Student: The target is a PEP-CTERM system TPR-repeat lipoprotein from Alphaproteobacteria.

Its sequence is: MSYGALTLLFDHQFEKALDWAERARDVPNCQYWATAHAVVALANLGRDKDLAKMVHNLMVEEPKFSRSFAKKKLFYLKRDDQMELYLAGLAKAGIPA

The starting antibody Fv, numbered sequentially along each chain, is: VH: EVQLVQSGPELKKPGASVKVSCKASGYTFTEYLLNWVRQAPGQGLEWMGWINAFNRVLTYADDFKGRFVFSLDTSVSTAYLQISSLKAEDTAVYYCERPYDPDNWGQGTLVTVSS VL: DIQVTQSPSSLSASVGDRVTITCITSTDIGFDLNWYQQKPGKVPKLLISGAVVLEPGVPSRFSGSGSGTDFTLTISSLQPEDVATYYCLQDFSDPETFGQGTKVEIK

This is the structural model for those sequences.
């Protein structure tokens, strides 16, 4: 789990979160979580071309990824505002419910 | 309210085919995936795979590659499981399930294969 | 493929007893284990997701614990309506894998 990128996302440091997530994508196992974090960061940065490419990568890496999948898997996000920020980023990116 | 309503029980002979339907309501069908789960009489639950209504990507567990086909008709919010060349060991209840937020199950469809 | 070994295969207990059911996975799956209840003649019902999260409407006598490879479902005080078969499911990676089930009966 790429906690570094999540911490930066929740601190609204989206450029740094994207950089962290992109470096973390090379780590074996759960690569798609790093990709998902990058999607949330890019959605918040308004970088539409890069976002579309990253969404494609995410759906290739984990074809069953969705906002409900993320909500279930990220249950440990104790604060409602953290979950709301993450899911809003995914929704803006066009990730299915 | 999320609902998954499956087609009724089927009695088939070996070698025949069957198509089980799973009609969804109460949510946007094209935004969720559906699992298929099998339960032979007196046995445990067996994950068969899923089909994603969003992008039509699917996966089968190894034991279900071949004779088992998942499909969708998004115009009527319905998923299908087709089983060809039926065998006696295909006798089971087949469930469709929408996992996540919340988890919801169809009522199951009993398929009985006997000579 | 991830193997899931559930134990015991069956148990019989009295009303009020504490019941525990375990699932052990062949590899570390983090928290990606779910617990289902299937009452006789009924469809399965999700009780616990993410190893530890109680689903809405599920009685508080049910709890889940564990992470990694060892997981436990606990019923703190068994009730007559808890007669069912219980299954764990790993959803860490495809193919998803159910445990073989634990049939719980009242003495």
């Amino acid at each position: 789990m790429s906690y570094g990128a999540l911490t930066l996302l929740f601190d609204h440091q989206f450029e740094k979160a994207l950089d962290w997530a992109e470096r973390a994508r090379d780590v074996p196992n759960c690569q798609y979580w790093a990709t998902a974090h990058a999607v949330v960061a890019l959605a918040n940065l308004g970088r539409d071309k890069d976002l579309a490419k990253m969404v494609h990568n995410l759906m290739v890496e984990e074809p069953k990824f969705s906002r409900s999948f993320a909500k279930k898997k990220l249950f440990y996000l104790k604060r409602d505002d953290q979950m709301e920020l993450y899911l809003a980023g995914l929704a803006k990116a066009g990730i299915p419910a | 309210e999320v609902q998954l309503v499956q087609s009724g029980p089927e009695l088939k002979k070996p070698g025949a085919s069957v198509k089980v339907s799973c009609k969804a309501s109460g949510y946007t069908f094209t935004e969720y995936l559906l699992n298929w789960v099998r339960q032979a009489p007196g046995q445990g639950l067996e994950w068969m795979g899923w089909i994603n209504a969003f992008n039509r990507v699917l996966t089968y567990a190894d034991d279900f590659k071949g004779r088992f086909v998942f499909s969708l008709d998004t115009s009527v919010s319905t998923a299908y499981l087709q089983i060809s060349s039926l065998k006696a060991e295909d006798t089971a209840v087949y469930y469709c399930e929408r996992p996540y937020d919340p988890d919801n199950w169809g009522q199951g469809t009993l398929v009985t294969v006997s000579s | 493929d991830i193997q899931v070994t559930q134990s015991p295969s069956s148990l019989s207990a009295s009303v009020g007893d504490r019941v525990t059911i375990t699932c052990i996975t062949s590899t570390d799956i983090g928290f990606d284990l779910n617990w289902y209840q299937q009452k006789p003649g009924k469809v399965p019902k999700l009780l616990i997701s993410g190893a530890v999260v109680l689903e809405p409407g599920v009685p508080s006598r049910f709890s889940g614990s564990g992470s990694g490879t060892d997981f436990t479902l606990t019923i703190s005080s068994l009730q007559p309506e808890d007669v069912a078969t219980y299954y764990c499911l790993q959803d860490f990676s495809d193919p998803e894998t159910f445990g073989q089930g634990t049939k719980v009966e009242i003495k």

Tutor: Every structure and outcome here is a computed prediction, not a laboratory measurement.

Student: Does the variant with heavy-chain E31W + light-chain V52Y bind more tightly than the starting design?

Tutor: No, predicted binding is weaker. These replacements put large aromatics into CDR-H1 and CDR-L2, but neither design settles reliably on the target, so contacts cannot explain the drop. The start remains the working design.

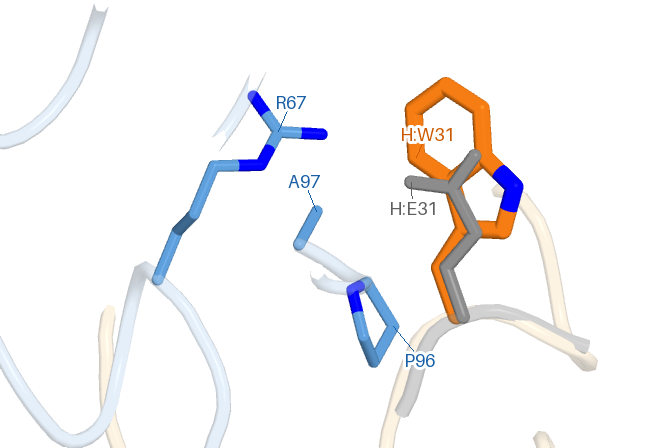
Heavy-chain E31W with target R67, P96 and A97, showing the old side chain in gray, the new in orange and target residues in blue. Throughout, dashed lines are the polar contacts of just the one model drawn; only those that persist from model to model count as bonds in the text.

Student: Is the binder improved by heavy-chain D101H?

Tutor: It appears not; modelled binding worsens. CDR-H3 loses a negative charge, though with the placement still uncertain, I cannot name a lost partner.

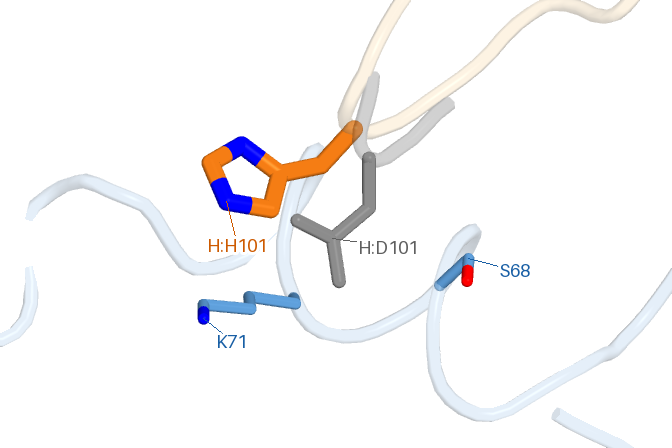
Heavy-chain D101H with target S68 and K71.

Student: Would heavy-chain E31S + light-chain N34R bind less well?

Tutor: Yes, less well, by prediction. Removing an acid from CDR-H1 and adding arginine to CDR-L1 makes the binder more positive, but there is no dependable structure to say whether that is the cause.

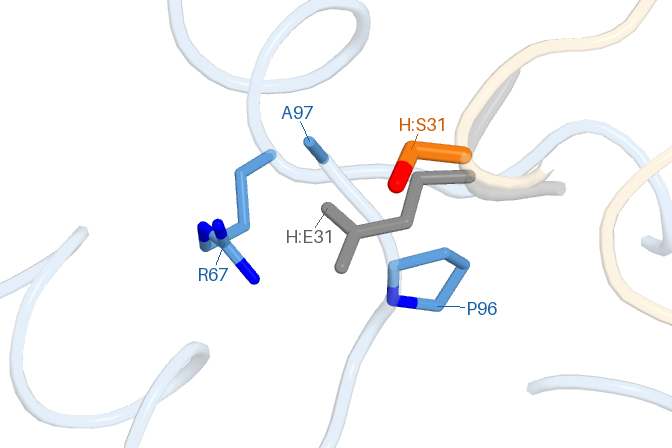
Heavy-chain E31S with target R67, P96 and A97.

Student: Would heavy-chain F54I + Y100Q compromise the hold on the target?

Tutor: Yes, the predicted hold loosens. CDR-H2 and CDR-H3 each give up an aromatic ring, and how the binder sits stays unresolved.

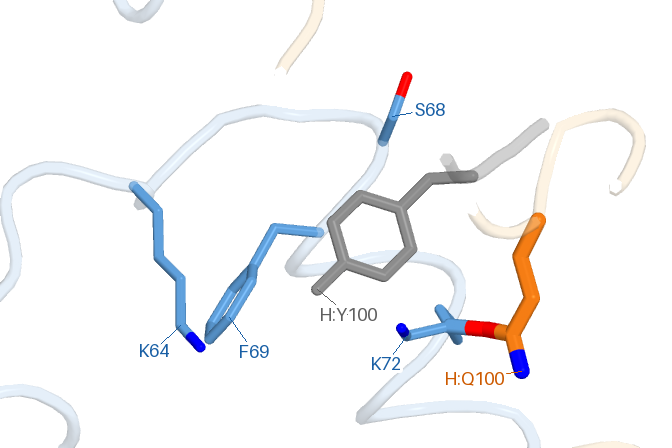
Heavy-chain Y100Q with target K64, S68, F69 and K72.

Student: Is binding lost with heavy-chain L33Y + Y100S?

Tutor: Yes, computed binding declines, again with no trustworthy contacts. Both variants lacking heavy-chain Y100 fare worse, but each has a second replacement, here in CDR-H1, that could be responsible. The working design is still the start.

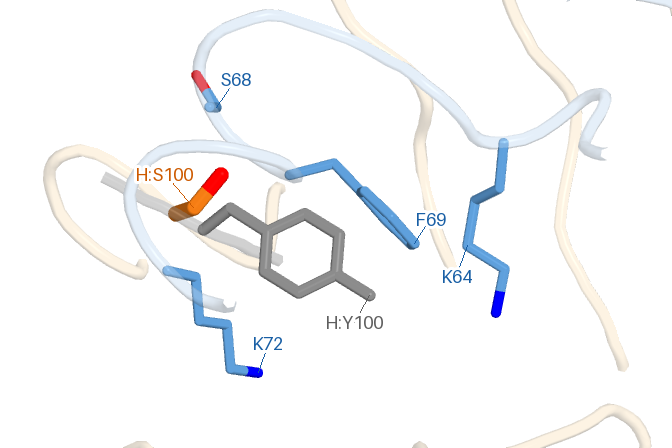
Heavy-chain Y100S with target K64, S68, F69 and K72.

Student: How does binding shift, if at all, with light-chain G50S?

Tutor: It shifts sharply upward in the prediction, and a definite binding mode emerges. The new CDR-L2 serine hydrogen-bonds to the backbone of target K72 and rests against target F75. Glycine has no side chain to offer, so this small hydroxyl group plausibly anchors the loop. This becomes the working design.

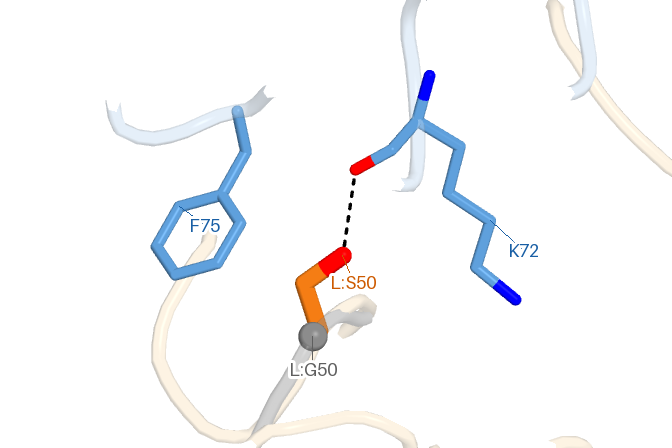
Light-chain G50S with target K72 and F75.

Student: Does heavy-chain D101E bind more tightly than that?

Tutor: No, predicted binding is essentially unchanged. Both acids form a salt bridge with target K71, and the longer glutamate also lies against it. Preserving the charge seems to preserve the outcome, with nothing gained from the extra reach. Aspartate stays.

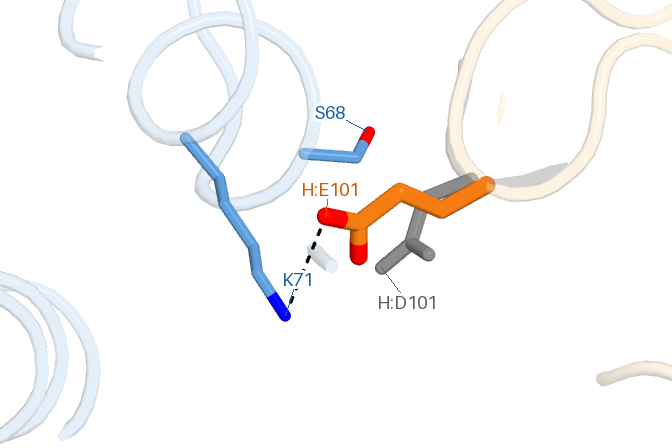
Heavy-chain D101E with target S68 and K71.

Student: Is the binder improved by heavy-chain Y32W + light-chain V52P?

Tutor: It appears not; modelled binding is about the same. The CDR-H1 tryptophan keeps tyrosine's contact with target A97 and adds target S68, while proline meets target F75 as valine does. Heavy-chain E31, however, loses touch with target P96. Gains and losses may cancel, and neither replacement is kept.

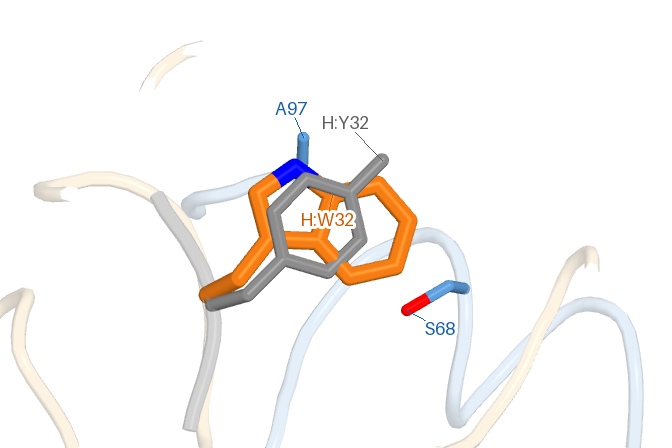
Heavy-chain Y32W with target S68 and A97.

Student: Would heavy-chain P102E bind less well?

Tutor: No, it is predicted to bind better, and it joins the working design. Neither residue at this CDR-H3 position touches the target consistently, so contacts do not explain the gain. Removing proline might relax the loop, or the negative charge might suit the lysine-rich site.

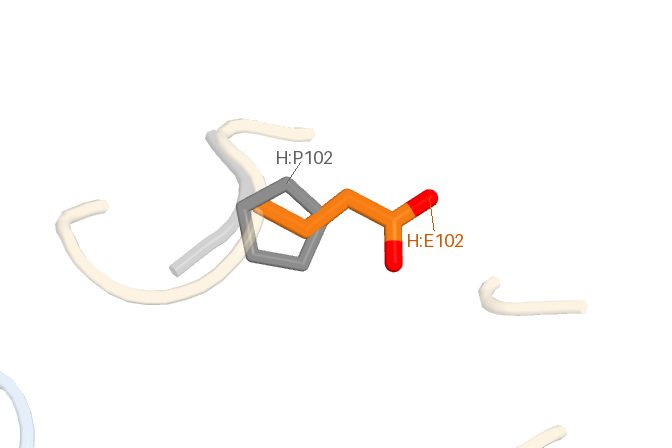
Heavy-chain P102E, with no target residue close enough to be drawn.

Student: Would heavy-chain F54Y + D101L compromise the hold?

Tutor: Yes, the computed hold weakens, despite added contacts. Tyrosine keeps phenylalanine's contact with target P96, reaches target M59 and hydrogen-bonds to the backbone of target G94. Leucine touches target S68 and K71, whereas aspartate in the current working design touches only S68. Losing an acid near a lysine could be costly, but either replacement may be at fault, and both are dropped.

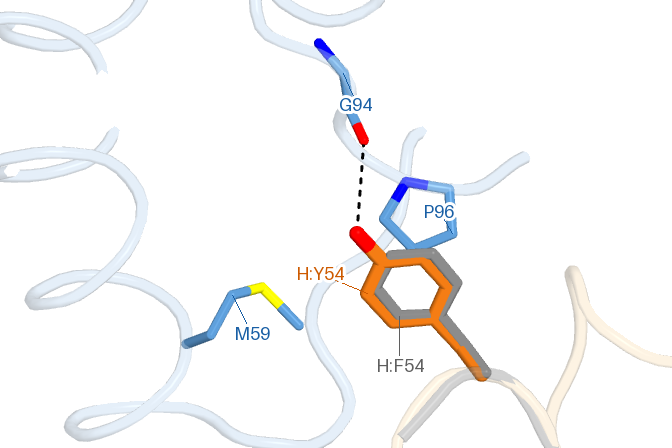
Heavy-chain F54Y with target M59, G94 and P96.

Student: Is binding lost with heavy-chain W50L + light-chain D91W?

Tutor: Yes, predicted binding declines. In CDR-H2, tryptophan covers target P63 and K64, while leucine reaches only K64. In CDR-L3, aspartate forms salt bridges with target K72 and K73, plus a backbone hydrogen bond to K73; the incoming tryptophan merely leans on those lysines and target F69.

Elsewhere, heavy-chain Y100 loses target K72, and heavy-chain E31 trades packing on target P96 and A97 for a backbone hydrogen bond. Heavy-chain D101 regains its salt bridge with target K71, apparently too little to compensate. The blame cannot be divided, and neither replacement stays.

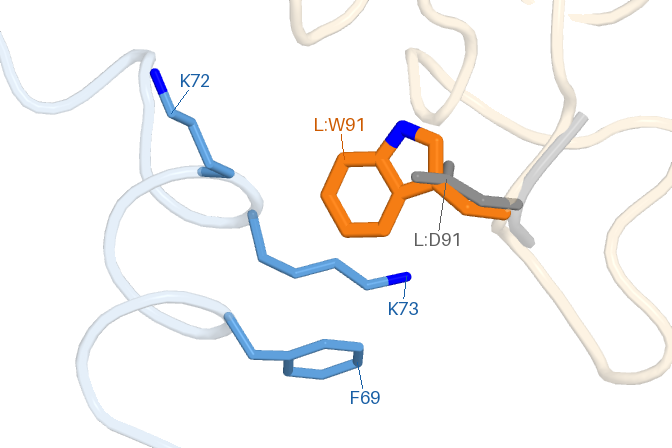
Light-chain D91W with target F69, K72 and K73.

Student: How does binding shift with heavy-chain N55D + light-chain D91E?

Tutor: It shifts upward in the model, so both enter the working design. Glutamate retains the two salt bridges and the backbone hydrogen bond. Heavy-chain position 55, in CDR-H2, goes from grazing target M59 and P63 to grazing only M59, and heavy-chain V57 loses P63. Those contacts offer no clear reason for a gain. Glutamate may reach the lysines more comfortably, or the added negative charge may help.

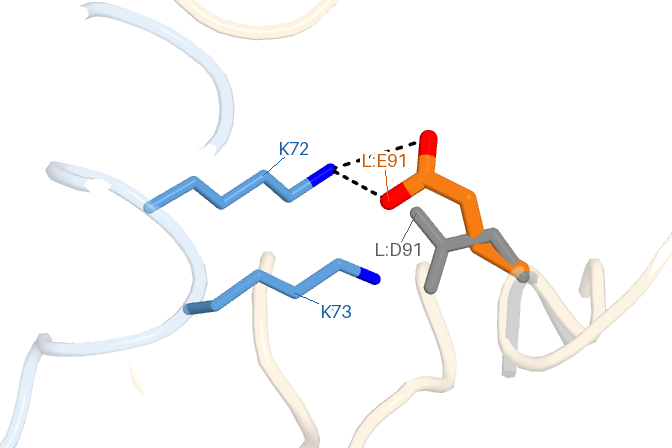
Light-chain D91E with target K72 and K73.

Student: Does light-chain S50G bind more tightly?

Tutor: No, predicted binding is weaker. Returning to glycine removes the hydrogen bond to the target K72 backbone and leaves only faint contact with K72 and F75. The serine seems to matter even with the later replacements present, and it stays.

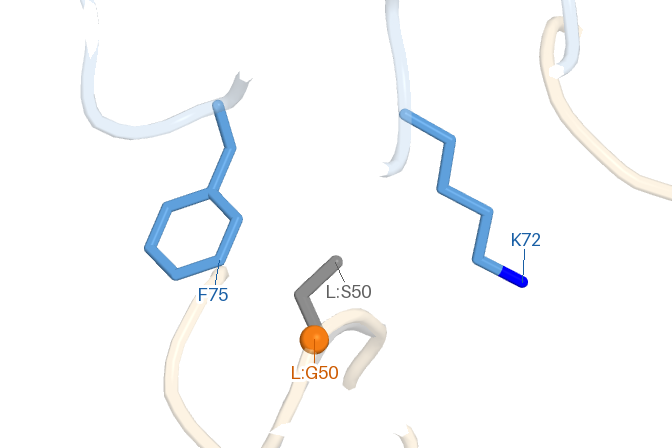
Light-chain S50G with target K72 and F75.

Student: Is the binder improved by heavy-chain F54Y + light-chain S50G?

Tutor: It appears not; modelled binding worsens greatly. Glycine again forfeits the serine's contacts. Tyrosine sits on target P96 as phenylalanine does, this time without a hydrogen bond to target G94. The drop exceeds that from S50G alone, suggesting tyrosine adds harm here, though the contacts do not show how. Neither is kept.

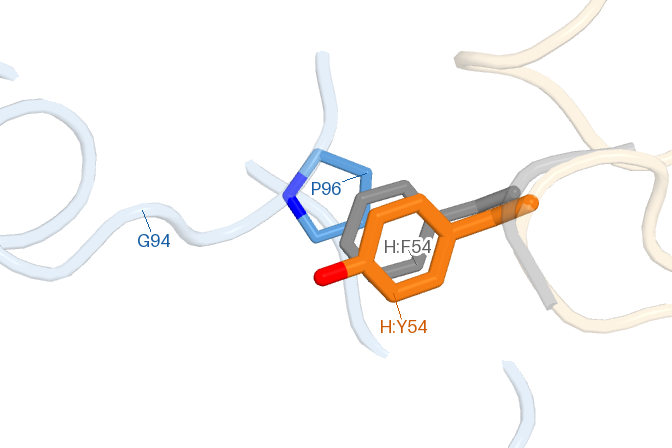
Heavy-chain F54Y with target G94 and P96.

Student: Would heavy-chain W50E bind less well?

Tutor: Yes, far less well by prediction, and the binder no longer has a reliable placement. Tryptophan's broad ring lies against target P63 and K64, a surface glutamate presumably cannot supply. Even beside a lysine, an acid is not automatically welcome, and tryptophan stays.

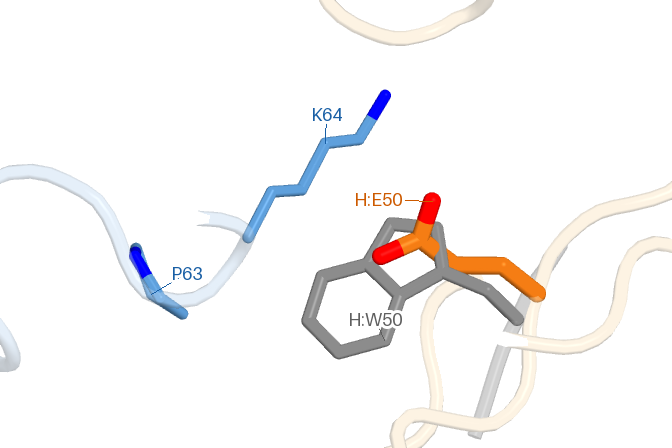
Heavy-chain W50E with target P63 and K64.

Student: Which design comes out best?

Tutor: The one with heavy-chain N55D + P102E and light-chain G50S + D91E. It is predicted to bind far better than the start, with moderate confidence in its interface.

Its sequence is: VH: EVQLVQSGPELKKPGASVKVSCKASGYTFTEYLLNWVRQAPGQGLEWMGWINAFDRVLTYADDFKGRFVFSLDTSVSTAYLQISSLKAEDTAVYYCERPYDEDNWGQGTLVTVSS VL: DIQVTQSPSSLSASVGDRVTITCITSTDIGFDLNWYQQKPGKVPKLLISSAVVLEPGVPSRFSGSGSGTDFTLTISSLQPEDVATYYCLQEFSDPETFGQGTKVEIK

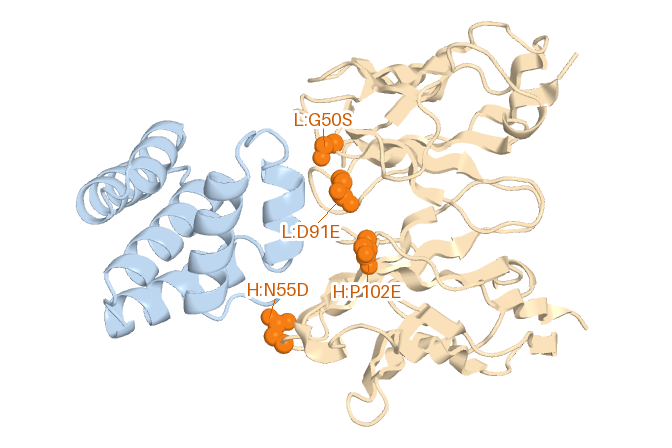
The whole final complex, with the target pale blue, the binder pale orange and side chains that differ from the start as orange spheres.

Student: What does this target want from a binder?

Tutor: The predictions favor acids facing its lysines, with aromatic and nonpolar packing alongside. Light-chain E91 pairs with target K72 and K73, light-chain D32 with K73, and light-chain D94 and E96 with K64. Target F75 is surrounded by light-chain F31, V52, V53 and S50, whose small hydroxyl side chain also bonds to the target K72 backbone.

On the heavy chain, W50 covers target P63 and K64, Y100 meets S68 and F69, and E31, Y32 and F54 hold the target's end at P96 and A97. The best evidence is for serine at light-chain 50 and tryptophan at heavy-chain 50, since both are tested alone; several other roles rest on modelled contacts only.

The predictions argue against glycine at light-chain 50, glutamate at heavy-chain 50 and histidine at heavy-chain 101. More tentatively, they discourage tyrosine at heavy-chain 54, removing the ring at heavy-chain 100, and trading the acid at light-chain 91 or heavy-chain 101 for hydrophobic bulk.